A binder for this site on the four helix bundle protein had to cover a long, largely nonpolar surface while accommodating the amides and charged side chains scattered along it. Covering hydrocarbon is generally favorable, but a polar group that loses its water needs a new partner. All structures and binding outcomes described here were computed, and none was measured.

Target sequence: MQIDLKLPPETFVIIAATLQPVYNTNPITRKEKSMFSIALDITNKMDSKTGFLKKQSTLFDSKKKLKITFKHHEADMLEIILLDQIKYVEDKYIRLQIQNTIDLLNQKLA

Starting minibinder, 68 residues: SSLFGLGPERFDGYWQAALEAAKRLVEFIRRYRTGEDPEFDEAKFNRLWDEFDAAQEALREAFEAAQQ

Modelled complex:
Amino acid sequence: MQIDLKLPPETFVIIAATLQPVYNTNPITRKEKSMFSIALDITNKMDSKTGFLKKQSTLFDSKKKLKITFKHHEADMLEIILLDQIKYVEDKYIRLQIQNTIDLLNQKLA
Amino acid sequence: SSLFGLGPERFDGYWQAALEAAKRLVEFIRRYRTGEDPEFDEAKFNRLWDEFDAAQEALREAFEAAQQ
Repeated sequence: MQIDLKLPPETFVIIAATLQPVYNTNPITRKEKSMFSIALDITNKMDSKTGFLKKQSTLFDSKKKLKITFKHHEADMLEIILLDQIKYVEDKYIRLQIQNTIDLLNQKLA
Repeated sequence: SSLFGLGPERFDGYWQAALEAAKRLVEFIRRYRTGEDPEFDEAKFNRLWDEFDAAQEALREAFEAAQQ
């Protein structure tokens, strides 16, 4: 089952930055390694999408949202990561964008 | 401590700097799209993006150094 998110282009920049601590994860158990593998795949996808936006600056002219597609378990993991990390975000604007993405994920996964 | 990569707190400053760089870039984009800054300043866009990339690289380098 696929989950399609439509996000403003600038939200990809924020989420990619938010996810960077995933690269500092040091999993030990087999379960942790499985979770980290999924988290790393999501982070790499967000980094790649954000890099694409750098090369396509005209996409920021549009008021349209951009689509990103996840498998159900990837979307579920993304929500878990964002819920964990949002409590450490100090900036109110950044927190709002992360919370809006969490809410959208929760709605799509319902 | 964090489930994913945010404990111990030695990296929090690097991560907050990356988030601040992201915010500056996003605010530039919003001002352009809303007409507050009606001309697209490509040099500023490129500089803000380069600063965002540099902040992310600094964070990743700090992570790599810590995993020795």

The binder presented an N-terminal loop and two helices to the target. Each variant was made from, and compared with, the reference, meaning the best design up to that point. Substitutions always refer to the binder.

The first variant combined Phe11Asn and Lys23Gln. Phe11, in the loop, had rested against target Asn24, while Lys23, in the first helix, had touched target Ile94 and formed a salt bridge with Asp91. The modelled interface deteriorated. Asn11 found no steady partner, and Gln23 kept only the Ile94 contact. Losing the charge pair was a plausible cause, though its effect could not be separated from that of losing the ring.

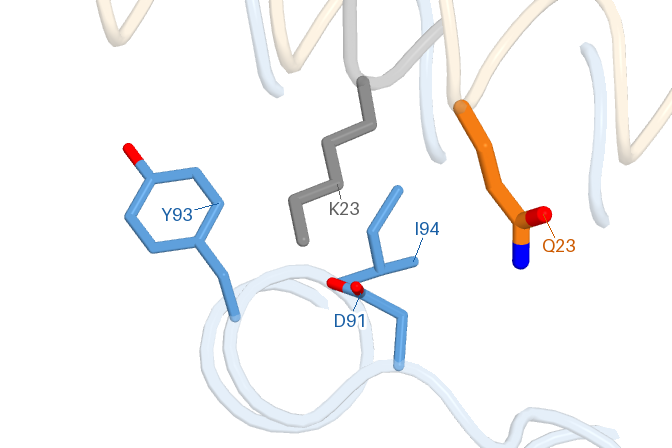
Lys23Gln, with the old side chain in gray, the new one in orange and target Asp91, Tyr93 and Ile94 in blue. Throughout, dashed lines are the polar contacts of just the one model drawn; the text goes by what most predictions agree on, which may be fewer bonds.

Trp49Gln replaced a second-helix residue that had spanned target Val13, Thr50, Leu53, Lys54 and Phe60. This substitution was expected to reduce affinity. Glutamine reached only Lys54, which suggested that a smaller, polar side chain could not cover this mostly nonpolar patch.

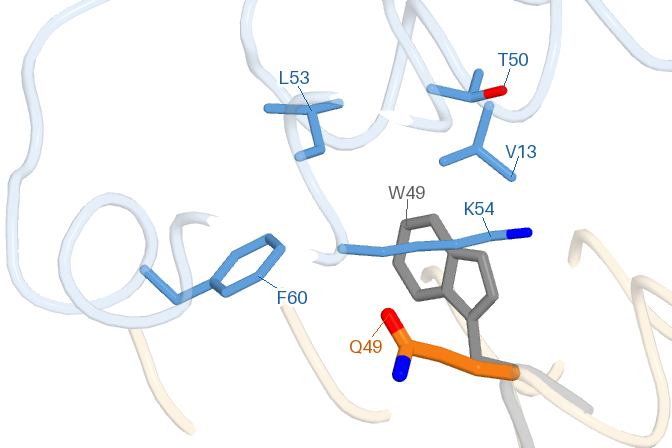
Trp49Gln beside target Val13, Thr50, Leu53, Lys54 and Phe60.

Trp15Tyr and Lys23Met came together in the first helix. Trp15 had lain among target Thr18, Pro21, Gln85, Tyr88 and Val89, hydrogen bonding to the backbone of Ala17 and Thr18, and Lys23 had paired with target Asp91. The modelled interaction became much weaker. Tyr15 touched Pro21 and hydrogen bonded to Gln85 and the Thr18 backbone, but no longer reached Tyr88 or Val89. Met23 stayed against target Asp91 and Ile94 without a salt bridge. Both the smaller ring and the missing charge may have contributed.

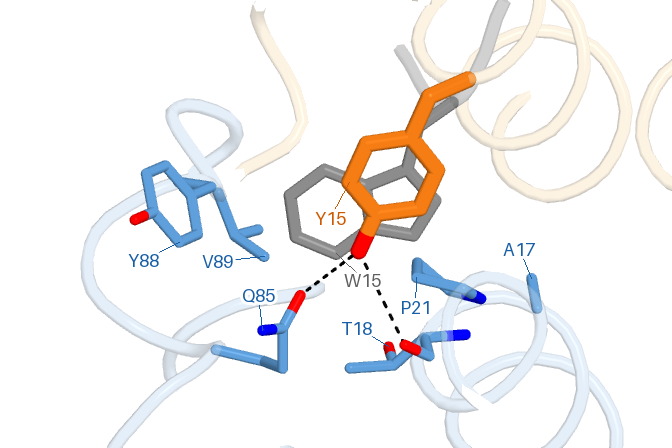
Trp15Tyr among target Ala17, Thr18, Pro21, Gln85, Tyr88 and Val89.

The next variant carried Gly7His in the loop and Ala18Ile in the first helix. Gly7 had made no lasting contact, and Ala18 had only grazed target Ala17. The modelled interface improved, and this variant became the reference. His7 hydrogen bonded to target Gln85 and leaned on Tyr88, while Ile18 covered target Ala17 and Gln20. Binder Phe63 and Gln67 also reached target Asn26. The larger side chains probably filled unused space, although their separate shares were unknown.

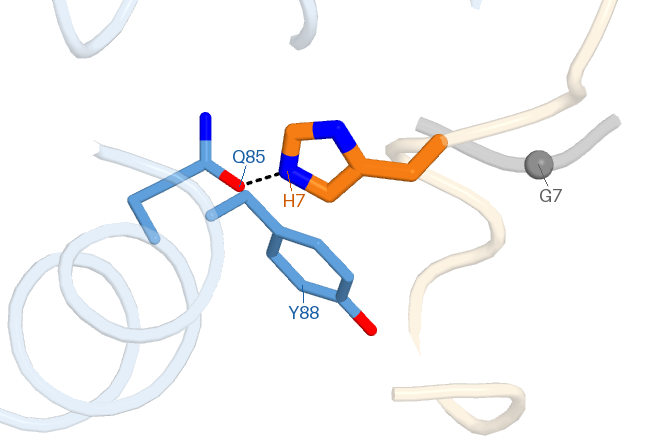
Gly7His next to target Gln85 and Tyr88.

Leu6Ser, Leu19Trp and Val26Ile followed. Loop residue Leu6 had touched target Pro21, Val22, Thr25 and Phe36. In the first helix, Leu19 had met target Ala17 and Ile94, and Val26 had met target Glu10, Val13, Ile14 and Tyr93. Together the substitutions were expected to reduce affinity sharply. Ser6 merely brushed target Tyr88, Trp19 added target Thr18 and Val89, and Ile26 kept the same neighbors. Binder His7 and Trp15 lost their hydrogen bonds to the target, so crowding along the helix may have compounded the loss of loop packing.

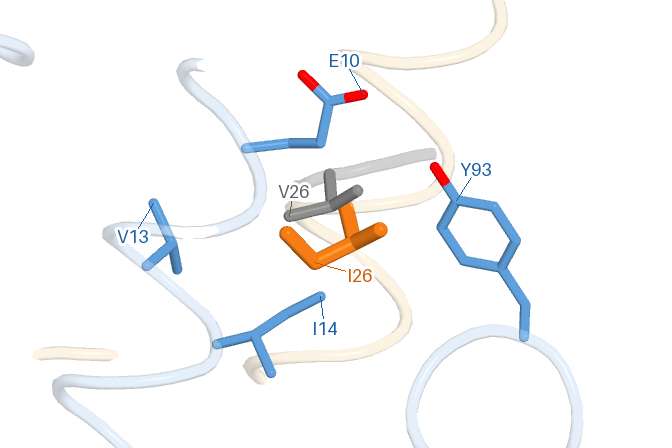
Val26Ile facing target Glu10, Val13, Ile14 and Tyr93.

Leu19Tyr was paired with Leu59Trp. Leu19 had contacted target Ala17 and Ile94, and binder Leu59, in the second helix, had contacted target Gln20. The modelled interface deteriorated markedly. Tyr19 traded its packing for a hydrogen bond to target Thr18, while Trp59 bonded to the Gln20 backbone and spread onto target Pro21 and Asn24. Binder His7 and Trp15 again lost their hydrogen bonds, suggesting that the bulky rings made contacts at the expense of existing ones.

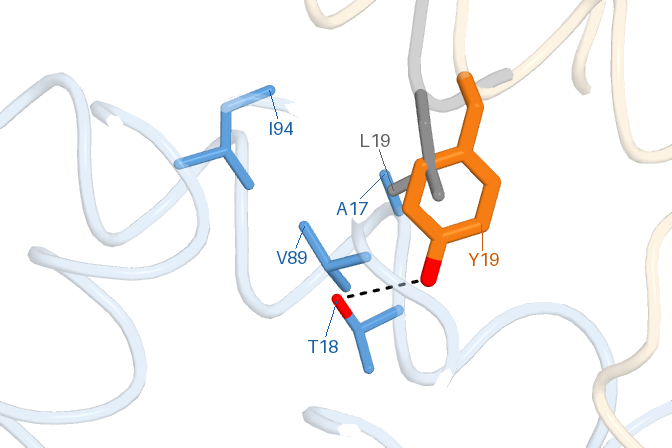
Leu19Tyr with target Ala17, Thr18, Val89 and Ile94.

Another variant joined Phe11Ala, Arg33His and Gln56Thr. Phe11 had been in marginal contact with target Asn24, and second-helix Gln56 had touched target Gln20. Arg33, in the first helix, had formed a salt bridge with target Glu10 and hydrogen bonds to the backbone of Phe60 and Ser62. The result was a weaker modelled interaction. His33 held Phe60 and touched target Lys63 but lost Glu10 and Ser62. Thr56 kept Gln20, and Ala11 had no steady contact. Histidine's shorter reach may have mattered, but so may either accompanying substitution.

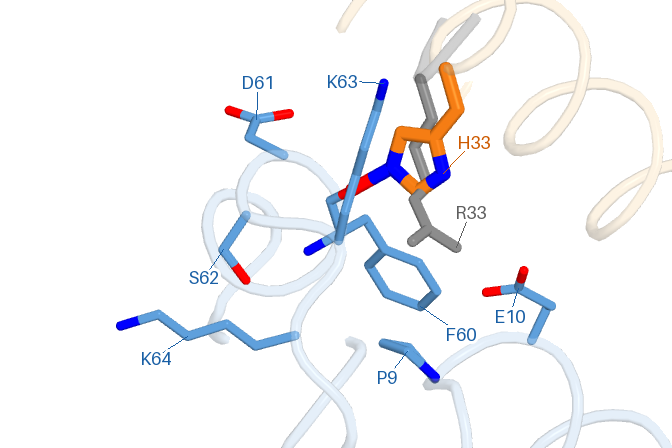
Arg33His near target Glu10, Phe60, Ser62 and Lys63.

Ser1Asn, Leu6Trp and Trp15Lys were tried together. Terminal Ser1 had skimmed target Asp84 and Tyr88, Leu6 had occupied the patch around target Val22, and Trp15 had bridged target Thr18 and Pro21 to Gln85, Tyr88 and Val89. Reduced affinity was predicted. Asn1 had no stable partner, Trp6 only grazed target Thr25, and Lys15 retained just Pro21. Lost nonpolar packing at positions 6 and 15 was the likeliest explanation.

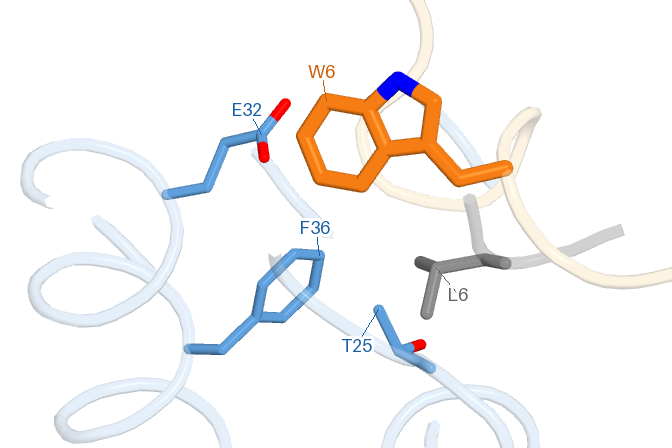
Leu6Trp, with the old binder laid onto the new pose, near target Thr25, Glu32 and Phe36.

Ile18Tyr and Phe63Leu altered one residue in each helix. Ile18 had covered target Ala17 and Gln20, and Phe63 had lain along the target loop at Asn24, Thr25 and Asn26. The modelled interaction got far weaker. Tyr18 kept the same partners, whereas Leu63 reached only Asn24. Leucine apparently covered that loop less well than a flat ring, though this pair alone could not apportion the loss.

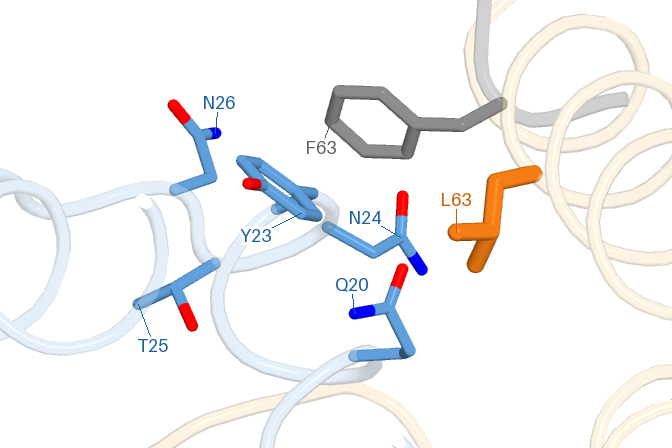
Phe63Leu alongside target Asn24, Thr25 and Asn26.

Ile29Val shortened a first-helix side chain that had rested on target Phe60. The modelled interface was essentially unchanged, and the reference stayed. Valine still reached Phe60, so the extra methyl group seemed dispensable.

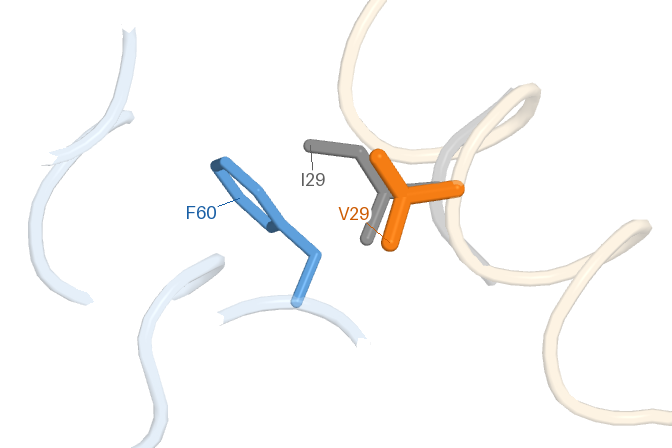
Ile29Val against target Phe60.

Ile18Tyr was then made alone, at the position facing target Ala17 and Gln20. It was expected to reduce affinity. Tyrosine touched the same residues, so the local contacts did not explain the loss, although the rigid ring may have fitted less comfortably. The drop was smaller than when Phe63Leu accompanied it, implying that Leu63 had carried a cost of its own.

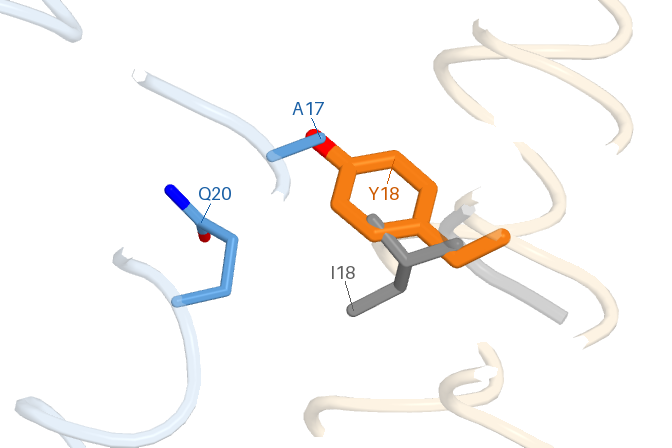
Ile18Tyr over target Ala17 and Gln20.

His7Gln, Pro8Asp and Lys23Arg came next. His7 had engaged target Gln85 and Tyr88, its loop neighbor Pro8 had lacked a steady contact, and Lys23 had paired with target Asp91. The modelled interaction got stronger, and all three were carried into the new reference. Gln7 kept the Gln85 hydrogen bond and touched target Pro21, Asp8 brushed target Asn24, and Arg23 lay against target Asp91 and Ile94 without a salt bridge. Binder Leu3 took over target Pro21 and Val22 from binder Leu6. A better-seated loop was one possible cause, but no substitution could be credited individually.

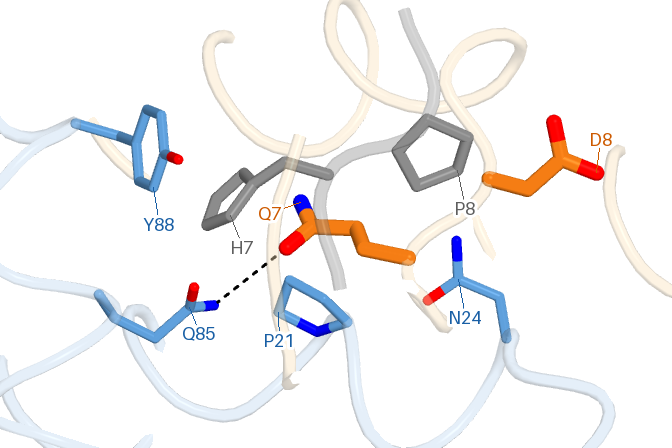
His7Gln and Pro8Asp with target Pro21, Asn24, Gln85 and Tyr88.

Phe4Ile was combined with Ile18Glu. Loop residue Phe4 had touched target Met35 and Ile80, and Ile18 had remained on target Ala17 and Gln20. Predicted affinity hardly moved, and neither was kept. Ile4 met target Met35 and Ile81, with a backbone hydrogen bond to Asp84, while Glu18 preserved its position's contacts. Glutamate's flexible methylene groups may have stood in for isoleucine.

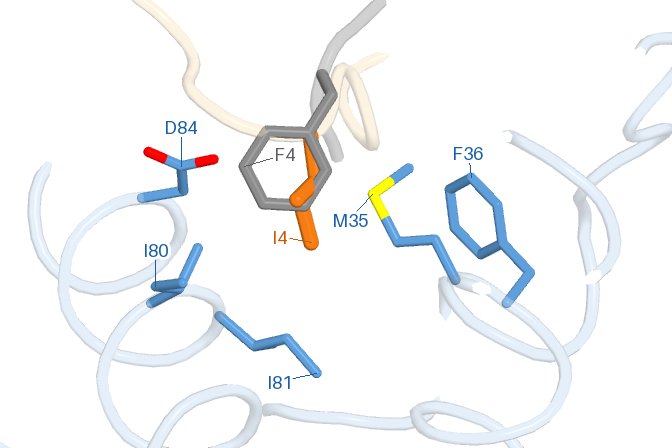
Phe4Ile among target Met35, Phe36, Ile80, Ile81 and Asp84.

Trp15Ile, Gln56Ile and Phe63Leu changed the middle of the interface. Trp15 had hydrogen bonded to the target Ala17 backbone and touched Thr18, Pro21, Gln85 and Tyr88, while Gln56 and Phe63 had met target Gln20 and Asn24, respectively. The modelled interface deteriorated. Ile15 held only Pro21, Ile56 stayed on Gln20, and Leu63 touched target Tyr23 and Asn24. Removing the indole was the most visible loss, though not necessarily the only costly one.

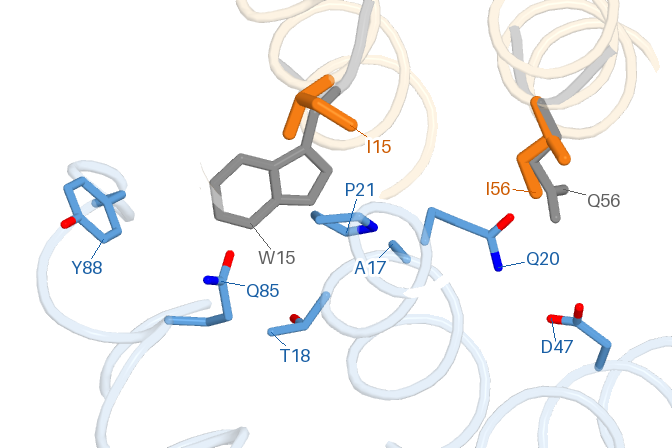
Trp15Ile and Gln56Ile with target Ala17, Thr18, Gln20, Pro21, Gln85 and Tyr88.

A further variant carried Gln7Phe, Arg33Gln and Phe40Asn. Gln7 had bonded to target Gln85, Arg33 had engaged target Glu10, Phe60 and Ser62, and Phe40, between the helices, had touched target Ser57. The modelled interaction was about as strong as before, leaving the reference in place. Phe7 lay on target Tyr88, Gln33 bonded to the target Leu59 backbone while touching Phe60 and Ser62, and Asn40 had no regular partner. Either the new contacts compensated, or the lost ones, including the Glu10 salt bridge, had contributed little.

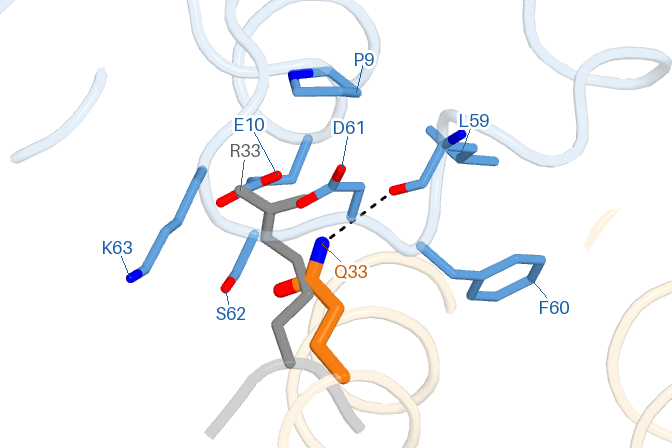
Arg33Gln near target Glu10, Leu59, Phe60 and Ser62.

Leu25Arg and Phe63Leu replaced a first-helix contact with target Val13 and a second-helix contact with target Asn24. The pair was expected to reduce affinity greatly. Arg25 scarcely reached Val13, Leu63 touched target Tyr23 and Asn24, and binder Arg60 lost its salt bridge to target Asp47. A charge probably suited the nonpolar surroundings of position 25 poorly, adding to any cost of losing the ring.

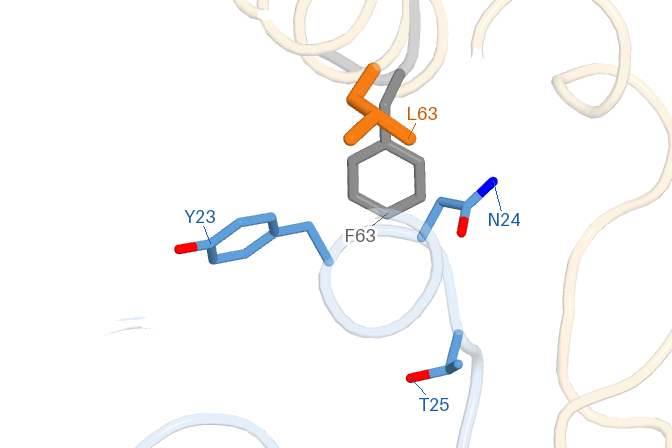
Phe63Leu beside target Tyr23, Asn24 and Thr25.

Val26Ala trimmed a side chain that had contacted target Glu10, Val13, Ile14 and Tyr93. The modelled interface improved, making this variant the reference. Ala26 touched only Glu10 and Ile14, but binder Arg23 gained a salt bridge to target Asp91, and binder Arg30 and Arg33 reached target Glu10 and Pro9, respectively. Some contacts elsewhere disappeared, including the salt bridge from binder Asp50 to target Lys54. The small side chain may have let the first helix settle more favorably.

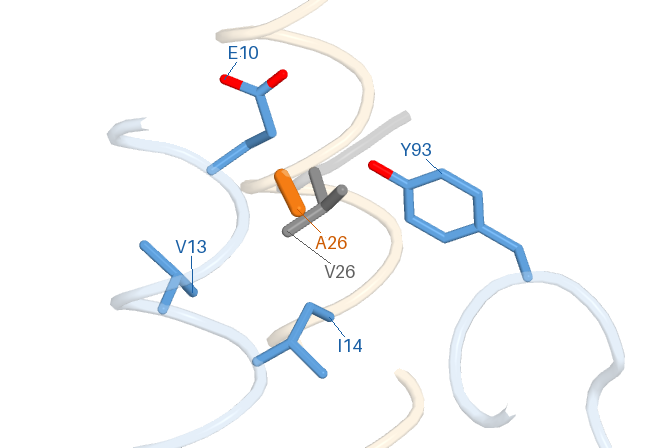
Val26Ala facing target Glu10, Val13, Ile14 and Tyr93.

Arg23Lys was paired with Trp49Phe. Arg23 had engaged target Asp91, Tyr93 and Ile94, and Trp49 had covered target Val13, Thr50, Leu53 and Lys54. No appreciable change in affinity was predicted, and the reference stood. Lys23 preserved the salt bridge, and Phe49 kept all but Val13. In contrast to the earlier glutamines, these residues retained a positive charge and an aromatic face, which appeared sufficient.

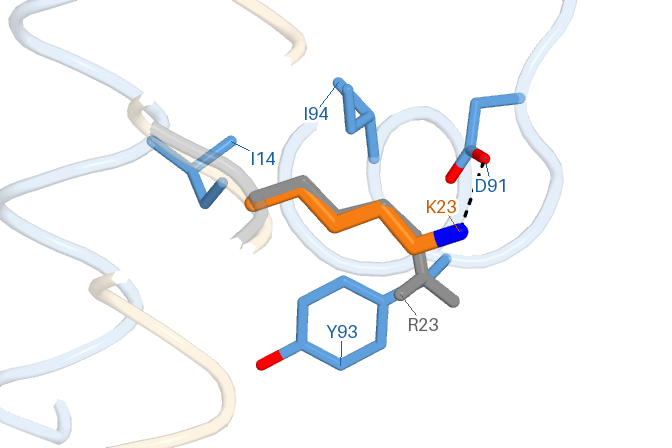
Arg23Lys with target Ile14, Asp91, Tyr93 and Ile94.

Leu3Phe enlarged a loop residue that had touched target Met35, Ile81 and Asp84, hydrogen bonding to the last through its backbone. The modelled interface remained comparable, and the substitution was not retained. Phe3 added target Phe36, Met77 and Ile80 but gave up Asp84, so broader packing may have offset the lost bond.

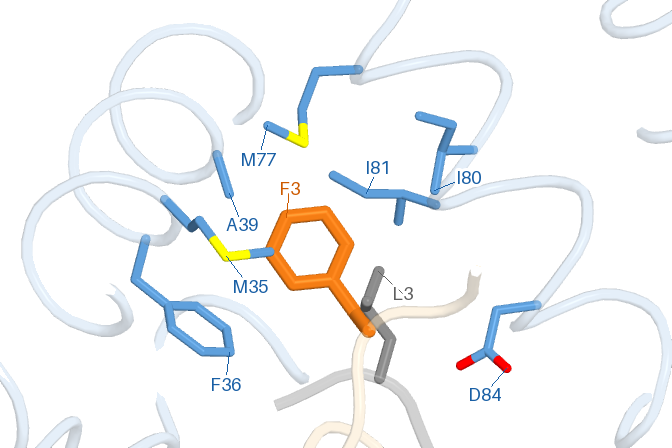
Leu3Phe among target Met35, Phe36, Met77, Ile80, Ile81 and Asp84.

The best design overall was the reference established by Val26Ala, which differed from the start by Gly7Gln, Pro8Asp, Ala18Ile, Lys23Arg and Val26Ala. Its modelled interaction was far stronger than that of the starting design, and its interface was predicted with confidence.

Final sequence: SSLFGLQDERFDGYWQAILEAARRLAEFIRRYRTGEDPEFDEAKFNRLWDEFDAAQEALREAFEAAQQ

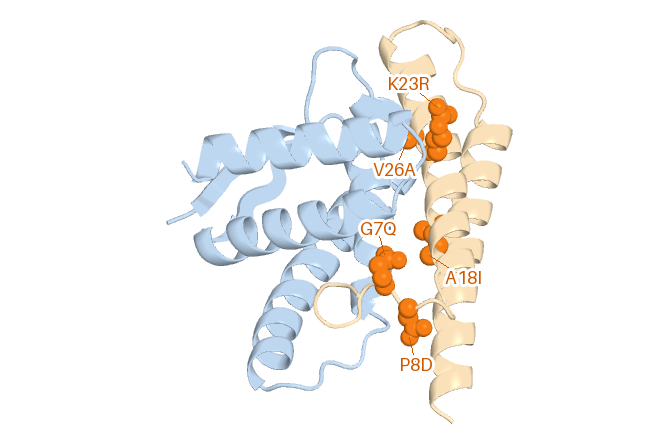
The whole final complex, with the target in pale blue, the binder in pale orange and side chains that differ from the start as orange spheres.

The predictions favored a binder anchored by aromatic side chains: tryptophan at position 15 between target Pro21 and Tyr88, tryptophan or phenylalanine at 49 against target Leu53 and Lys54, and phenylalanine at 63 along the target's Asn24 loop. Every variant lacking Trp15 fared worse, although each carried other substitutions. Between these anchors, fit seemed to matter more than bulk. Binder position 18 favored isoleucine over tyrosine and appeared to tolerate glutamate, while position 26 favored alanine over valine.

On the less direct evidence of combined substitutions, the predictions also favored arginine or lysine at binder position 23 near target Asp91, leucines at 6, 19 and 25, and a side chain at 7 able to reach target Gln85 or Tyr88. Binder positions 3, 4 and 29 accepted other nonpolar residues. The changes to avoid, by the same predictions, were large rings at 18 or 19, polar or charged replacements for the packing residues at 6, 15, 25 and 49, and leucine in place of the ring at 63.